A protein that binds single-stranded DNA offers an antibody a chemically mixed surface. At this site on the single-stranded DNA-binding protein of an unclassified Phenylobacterium, flexible arginines lie among exposed aromatic rings, small aliphatic groups and a turn bearing serine and threonine. A binder has to cover the nonpolar parts while compensating charged and polar groups for the water they lose. None of the antibody variable fragments described here has been made or assayed, so every structure and every effect on binding is a computed prediction.

Target sequence: MLTRGGHFQEVLVNRITLVGNVGGDAEIRTTSTGARVASFSVATNDGYRNSAGEWVDDPTWHRVVAFSEGLVEMLERNAKKGRTVALSGRMTYRKWRKDGEKTDRTQAEIVLDRNAEIEFHSPLAGED

Starting heavy and light chains: VH: EVQLVQSGAEVKKPGESLKISCKASGYDSPFFTLGWVRQMPGKGLEWMGIISLFDSRKRYSPSFQGQVTISADKSISTAYLQWSSLKASDTAMYYCARSSYFDDVFDYWGQGTLVTVSS VL: DIQMTQSPSSLSASVGDRVTITCQASQDISSYLNWYQQKPGKAPKLLIYDADKLQTGVPSRFSGSGSGTDFTLTISSLQPEDIATYYCQQHSENSPITFGQGTKVEIK

Co-folded model of the target and the binder:
Amino acid sequence: MLTRGGHFQEVLVNRITLVGNVGGDAEIRTTSTGARVASFSVATNDGYRNSAGEWVDDPTWHRVVAFSEGLVEMLERNAKKGRTVALSGRMTYRKWRKDGEKTDRTQAEIVLDRNAEIEFHSPLAGED
Amino acid sequence: EVQLVQSGAEVKKPGESLKISCKASGYDSPFFTLGWVRQMPGKGLEWMGIISLFDSRKRYSPSFQGQVTISADKSISTAYLQWSSLKASDTAMYYCARSSYFDDVFDYWGQGTLVTVSS
Amino acid sequence: DIQMTQSPSSLSASVGDRVTITCQASQDISSYLNWYQQKPGKAPKLLIYDADKLQTGVPSRFSGSGSGTDFTLTISSLQPEDIATYYCQQHSENSPITFGQGTKVEIK
């Protein structure tokens, strides 16, 4: 919403979009709060040709988590190893520190929140 | 850095009410929970319950259901543990601990709140 | 409820010794088992999560193993700063969180 008087209201956005392949079937569990949650990985490949003209795979693995009951149910049915997926979600980070280091390391997670978008582009076996 | 800061030590008499707090700061994600853990003098750790600072979902250990109330104020990232009527057997150290919304791994702990209930 | 039984309840070992602590669940908890260290007068600290994953900042002499009902925390070379009580904690699906009773580790 733009402010009156000619000033723009700042718009702050946390969204990431990926297209990749599901690394393994989604894992579903109920946590101690009673929340039913799903997790799975998505691979993207930044492969390139080296100086010898050979293709080099360069996969990046992305951790994806979801908590909405309807979305979790859909992921349980659809997030199967190898499927192509397009998604958008919220980027979050978890800090950690390797033994002997003075600085934290960061582990990224993509949260499929209420505004998430996700679509599987390859059909499940046996579907038209 | 994630920090959990608990309210100060309490000395109470049986029958009095009490509310202690745990404030989270420096967190790297809004998707986390705060759990309460009791440690009686010279004893081990006992899980009392947990509350989500994201959506206010909560659960109690069966041993503590009806004995305490867990609540939160998300606007100040604070969880509470409260008794309506303290007993001498409530004398203990009370820790809060944080986990992600997506697991039950307590990766950060508060300093503890010592509650002493004596007649 | 899932009961967690640790062995031994206490032990004494020399600096440099390999120390092994076990935790047994009353039913299958897959790999949903965490280990914590509590030094005297201090809050617990996470060491190992989900049976074998080392938490940030924890020395590599600590390791965990196991699945199902039987789990082990190993300190490959005990150090003076490892004097503490160690707790296991399960977080299996559809079960209240429970801790083991603790294992006190002392230096001879």
């Amino acid at each position: 919403m733009l402010t009156r008087g000619g000033h723009f209201q700042e718009v702050l956005v946390n969204r990431i979009t990926l297209v990749g392949n599901v690394g393994g079937d989604a894992e579903i569990r109920t946590t101690s709060t009673g929340a039913r949650v799903a997790s799975f990985s998505v691979a993207t490949n930044d492969g390139y040709r080296n100086s010898a003209g050979e293709w080099v795979d360069d996969p990046t693995w992305h951790r994806v988590v979801a908590f909405s009951e309807g979305l979790v149910e859909m992921l349980e049915r659809n997030a199967k190893k190898g499927r192509t997926v397009a998604l958008s979600g919220r980027m979050t980070y978890r800090k950690w520190r390797k033994d002997g280091e003075k600085t934290d390391r960061t582990q990224a997670e993509i949260v499929l929140d209420r505004n998430a978008e996700i679509e599987f582009h390859s059909p499940l076996a046996g579907e038209d | 850095e994630v920090q959990l800061v608990q309210s100060g030590a309490e000395v109470k008499k049986p029958g009095e009410s009490l509310k202690i707090s745990c404030k989270a700061s420096g967190y790297d994600s809004p998707f986390f929970t705060l759990g309460w853990v009791r440690q009686m003098p010279g004893k081990g750790l006992e899980w009392m319950g947990i509350i989500s600072l994201f959506d206010s979902r909560k659960r109690y250990s069966p041993s503590f259901q009806g004995q305490v109330t867990i609540s939160a104020d998300k606007s100040i990232s604070t969880a509470y543990l409260q008794w309506s009527s303290l007993k001498a057997s409530d004398t203990a150290m009370y820790y809060c601990a944080r986990s992600s919304y997506f697991d039950d791994v307590f990766d950060y702990w508060g300093q503890g709140t010592l509650v002493t209930v004596s007649s | 409820d899932i009961q967690m039984t640790q062995s031994p309840s206490s032990l004494s070992a020399s600096v440099g010794d390999r120390v092994t602590i076990t935790c047994q669940a009353s039913q299958d908890i897959s790999s949903y088992l965490n280990w914590y260290q509590q030094k005297p007068g201090k809050a617990p600290k996470l060491l190992i999560y989900d049976a074998d994953k080392l938490q940030t900042g924890v020395p590599s002499r600590f390791s965990g193993s196991g699945s199902g009902t039987d789990f082990t925390l190993t300190i490959s070379s005990l150090q003076p700063e490892d004097i503490a009580t160690y707790y296991c904690q399960q977080h299996s699906e559809n079960s209240p969180i429970t801790f083991g009773q603790g294992t006190k580790v002392e230096i001879k």

Numbering is sequential along each chain and follows no antibody convention. Each step edits the parent sequence, meaning the best design up to that point.

## Step 1: Heavy K58L and Y101F

Heavy K58L replaces a lysine that only grazes target Thr33, while heavy Y101F removes the hydroxyl from a ring lying against target Ala35, Val37 and Phe67. Together they are predicted to weaken binding greatly, and neither is kept. The variant cannot be placed reliably on the target. A role for the hydroxyl is plausible, but either edit could be responsible.

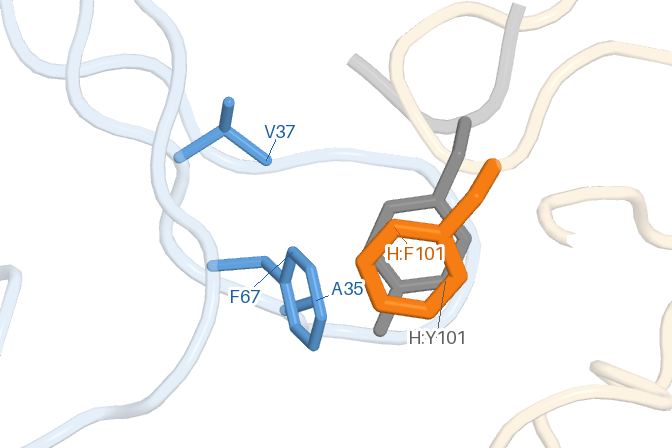
Heavy Y101F is shown with the old side chain in gray, the new one in orange, and target Ala35, Val37 and Phe67 in blue. Each close-up shows one of several predicted models, with close polar atoms joined by dashes; the text counts only contacts that most of the models share.

## Step 2: Heavy P30A

Heavy P30A changes a proline in the first heavy-chain binding loop that rests on target Arg90. The edit is computed to be strongly unfavorable and is dropped. No dependable bound structure emerges. Alanine may alter the loop's conformation, but the proline's contact alone does not explain so large an effect.

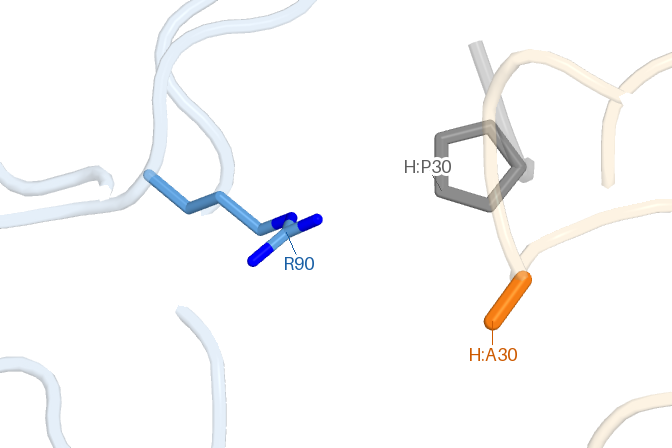
Heavy P30A is shown beside target Arg90.

## Step 3: Light Y32E

Light Tyr32 hydrogen-bonds to target Glu27 and lies against target Arg29. Exchanging it for glutamate, Y32E, is predicted to weaken binding severely, so the tyrosine stays. The variant's placement is uncertain. Although a carboxylate could pair with Arg29, it gives up the ring's broad surface and may repel Glu27.

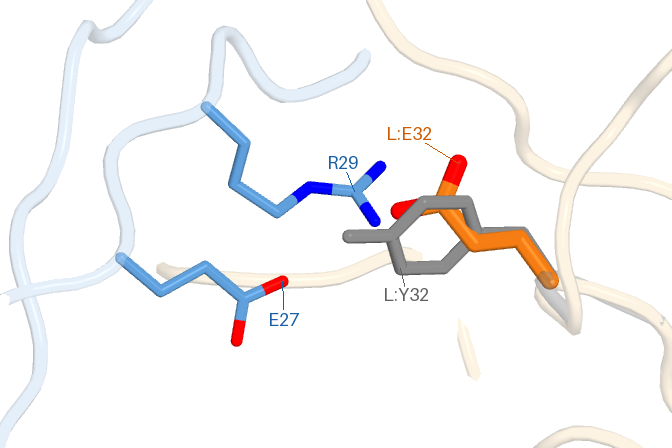
Light Y32E is overlaid on the parent's pose near target Glu27 and Arg29.

## Step 4: Heavy D103S and light Y32R

Heavy D103S removes an aspartate that forms a salt bridge with target Arg94, and light Y32R replaces the tyrosine touching target Glu27 and Arg29. The combination is computed to be highly unfavorable and is discarded. There is no trustworthy complex to inspect. Loss of the ion pair, loss of the ring and a new positive charge near Arg29 could each contribute.

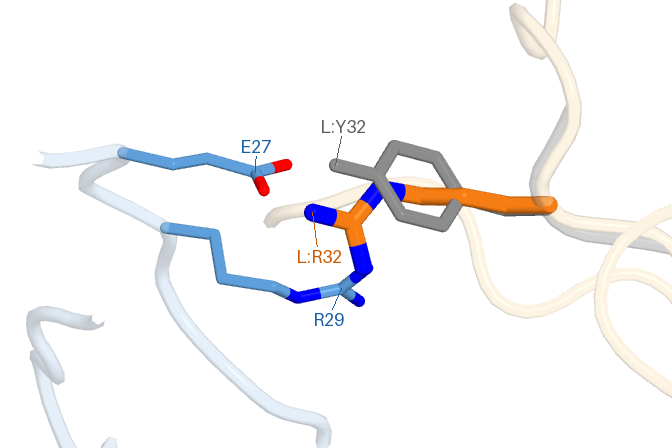
Light Y32R is superimposed on the parent's pose with target Glu27 and Arg29.

## Step 5: Light Y32S

Light Y32S puts a small, neutral side chain with a hydroxyl where tyrosine meets target Glu27 and Arg29. It is predicted to weaken binding greatly, leaving the parent sequence unchanged. Again the binding geometry is unresolved. Since both serine and glutamate fare badly as single edits, the likely requirement is the tyrosine ring, which covers Arg29 while holding its hydroxyl within reach of Glu27.

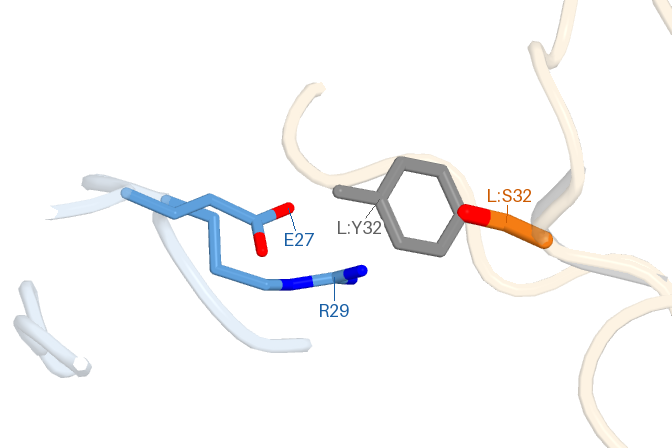
Light Y32S is laid onto the parent's pose beside target Glu27 and Arg29.

## Step 6: Light L54I

Light L54I exchanges leucine for its isomer at a position in the second light-chain loop that has no consistent target contact. The edit is predicted to strengthen binding and enters the parent sequence.

Light Ile54 makes a main-chain hydrogen bond with the backbone of target Arg97 and touches both Arg97 and Asp99. Nearby, light Tyr49 now meets target Arg94 and Trp96, and light Lys53 also reaches Trp96. Heavy Arg98 no longer sits close to the like charge of target Arg94, although heavy Asp28 and Phe102 lose touch with target Tyr93 and Ala66, respectively. Isoleucine branches next to the backbone and favors extended conformations, so it may shape the loop to meet this target strand.

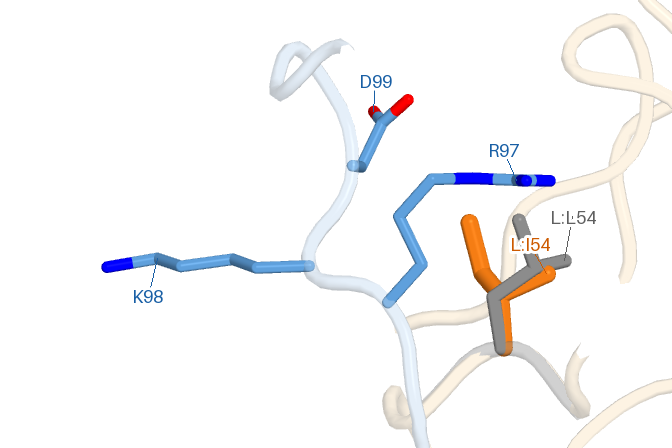
Light L54I is shown with target Arg97, Lys98 and Asp99, the earlier binder being laid onto the new pose.

## Step 7: Heavy I50D and light Y49F

Heavy I50D puts a charge where isoleucine contacts target Ser32 and Thr33. Light Y49F takes the hydroxyl from the framework tyrosine lying on target Arg94 and Trp96. This pair is computed to be very unfavorable and is not retained. No clear docking arrangement results. Burying a carboxylate against the target's turn could be costly, though its effect cannot be separated from that of the missing hydroxyl.

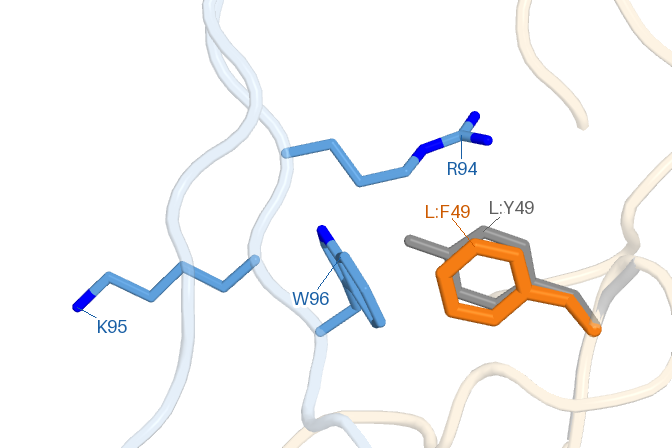
Light Y49F is overlaid on the parent's pose with target Arg94, Lys95 and Trp96.

## Step 8: Heavy D103E

Heavy D103E lengthens the acidic partner of target Arg94 by one methylene group. The edit is predicted to weaken binding sharply, and aspartate remains. The model yields no reliable complex. Because the charge is conserved, the position probably depends on aspartate's shorter reach or its influence on loop shape.

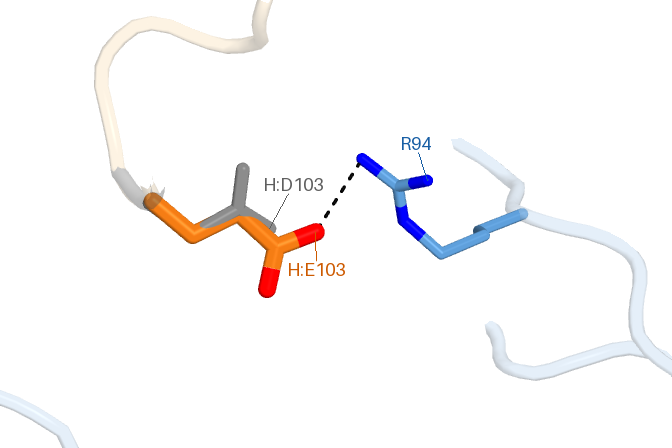
Heavy D103E is shown with target Arg94.

## Step 9: Heavy P30E

Heavy P30E introduces an acid in place of a proline that, in the current parent sequence, only brushes target Arg90. The change is computed to be about neutral and is not adopted. Glutamate makes glancing contact with target Arg114, while heavy Phe31 loses target Arg90 and heavy Tyr101 loses target Val37. Proline thus appears dispensable in this parent. The contacts do not explain why alanine, tried in the earlier one, fares so differently.

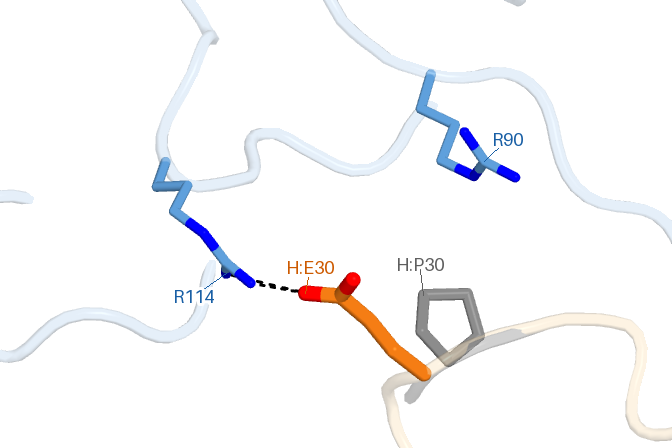
Heavy P30E is shown with target Arg90 and Arg114.

## Step 10: Heavy F54K and light E93A

Heavy F54K replaces a ring resting on target Phe67, and light E93A shortens a glutamate lying along target Arg29. Predicted binding is essentially unchanged, and the parent sequence stands. Heavy Lys54 still contacts Phe67, perhaps through its methylene groups, whereas light Ala93 only skims target Arg29 and Thr30. Heavy Tyr101 loses target Val37. Neither original side chain seems essential, unless the edits offset each other.

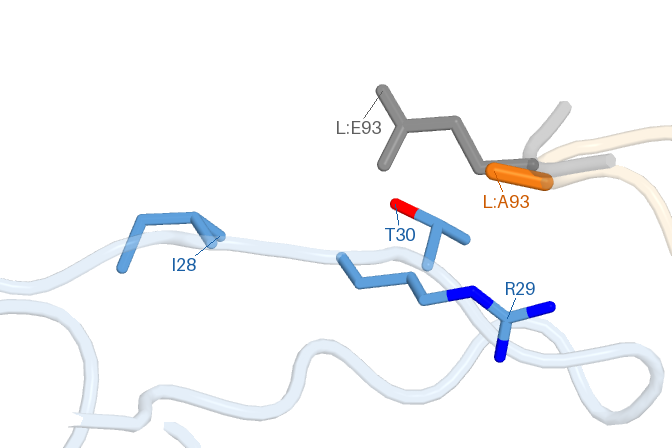
Light E93A is shown near target Ile28, Arg29 and Thr30.

## Step 11: Heavy R57F

Heavy R57F substitutes an aromatic ring for the arginine that touches target Ala35. It is computed to be strongly unfavorable and is set aside. The variant has no well-defined position on the target. A rigid ring may fit poorly where a flexible chain can turn its charge toward water, though the Ala35 contact alone does not establish this.

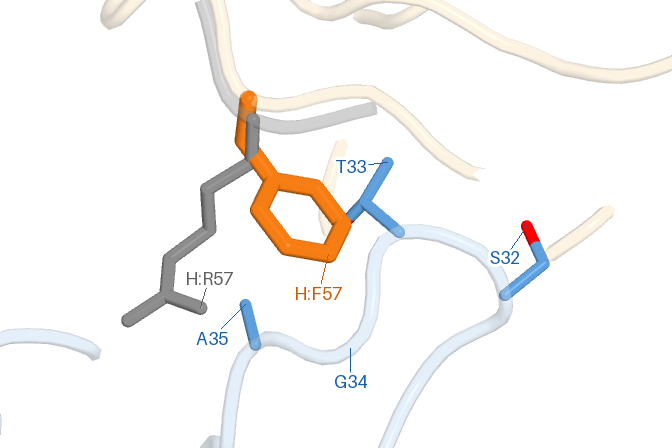
Heavy R57F is laid onto the parent's pose beside target Ser32, Thr33, Gly34 and Ala35.

## Step 12: Light E93N

Light E93N turns the glutamate against target Arg29 into a shorter, neutral amide. This is predicted to strengthen binding, and it joins light L54I in the parent sequence. Light Asn93 keeps the Arg29 contact and adds a hydrogen bond to the backbone of target Thr30. Heavy Thr33, Trp47 and Phe102 also gain contacts with target Thr33, Ser32 and Ala66, respectively. An amide can donate as well as accept hydrogen bonds, which may help seat this stretch of target backbone between the antibody chains.

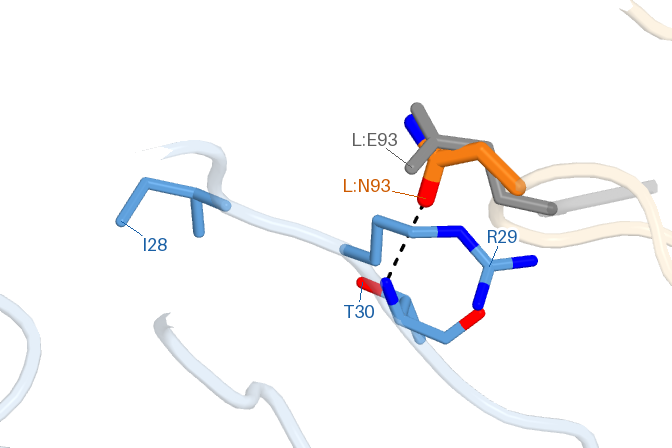
Light E93N is shown with target Ile28, Arg29 and Thr30.

## Step 13: Light N93K

Light N93K places lysine where asparagine touches target Arg29 and bonds to the backbone of target Thr30. The edit is computed to be unfavorable, so asparagine is retained. Lysine still lies against Arg29 but lacks the backbone bond. Light Asn94 trades its packing against Thr30 for a hydrogen bond, and heavy Phe102 loses target Ala66. The result suggests that the amide's bond matters, with repulsion from Arg29 a possible added cost.

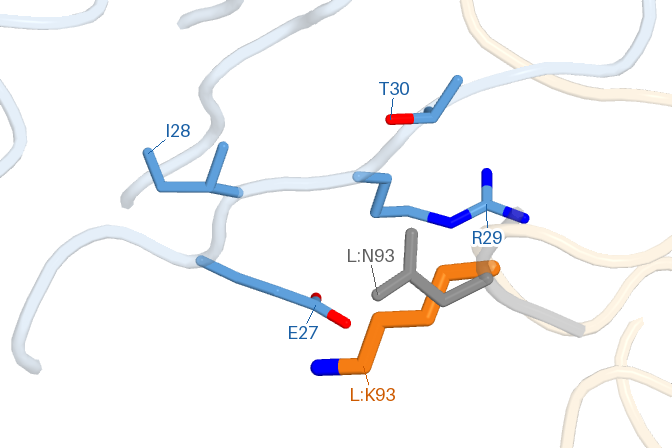
Light N93K is shown with target Glu27, Ile28, Arg29 and Thr30.

## Step 14: Heavy F102T and light Y49W

Heavy F102T shrinks a residue covering target Val37, Val65, Ala66, Phe67 and Val111, while light Y49W enlarges the ring against target Arg94 and Trp96. The pair is predicted to strengthen binding, and both edits are kept.

Heavy Thr102 retains only Val37 and Phe67, and light Trp49 has the same partners as the tyrosine. Heavy Phe31 loses target Arg90 and Val111, and heavy Tyr101 loses target Val37. These contacts do not account for the gain. The larger indole may cover its partners better, or threonine may relieve crowding, but neither edit can be credited alone.

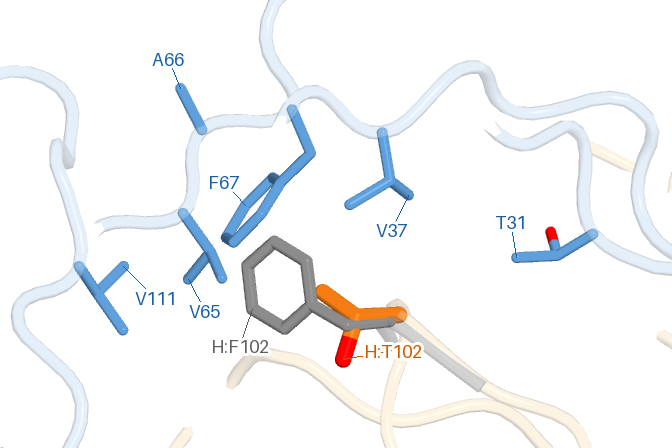
Heavy F102T is shown with target Thr31, Val37, Val65, Ala66, Phe67 and Val111.

## The resulting design

The best design carries heavy F102T and light Y49W, L54I and E93N. Relative to the start, these edits together are predicted to strengthen binding greatly, and the interface is modelled with confidence.

Final sequence: VH: EVQLVQSGAEVKKPGESLKISCKASGYDSPFFTLGWVRQMPGKGLEWMGIISLFDSRKRYSPSFQGQVTISADKSISTAYLQWSSLKASDTAMYYCARSSYTDDVFDYWGQGTLVTVSS VL: DIQMTQSPSSLSASVGDRVTITCQASQDISSYLNWYQQKPGKAPKLLIWDADKIQTGVPSRFSGSGSGTDFTLTISSLQPEDIATYYCQQHSNNSPITFGQGTKVEIK

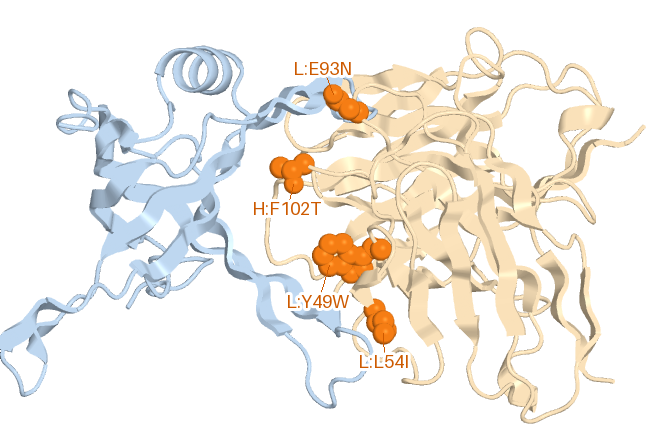
The final complex shows the target in pale blue, the binder in pale orange, and the side chains that differ from the start as orange spheres.

## What the predictions favor

The predictions favor a binder that hydrogen-bonds to the target's backbone in two regions. In one, light Ile54 pairs with target Arg97, beside an aromatic residue at light 49 that covers target Arg94 and Trp96. In the other, light His91, Asn93 and Asn94 engage target Arg29 and Thr30, with a short amide preferred at light 93, while heavy Asp104 bonds to target Ser32.

The favored supporting residues are tyrosine at light 32 against target Arg29, aspartate at heavy 103 opposite target Arg94, and arginine at heavy 57 by target Ala35. Heavy Ile50 and Tyr101 are prudent to keep, although the evidence comes from paired edits. Heavy-chain aromatic rings surround target Phe67, yet threonine suffices at heavy 102 when light Trp49 is present.

The predictions argue against glutamate or serine at light 32, a longer acid at heavy 103, phenylalanine at heavy 57, alanine at heavy 30 and lysine at light 93. Despite the site's many arginines, adding an acid brings no predicted gain in these steps, and side-chain shape and access to the target's backbone appear to be the better guides.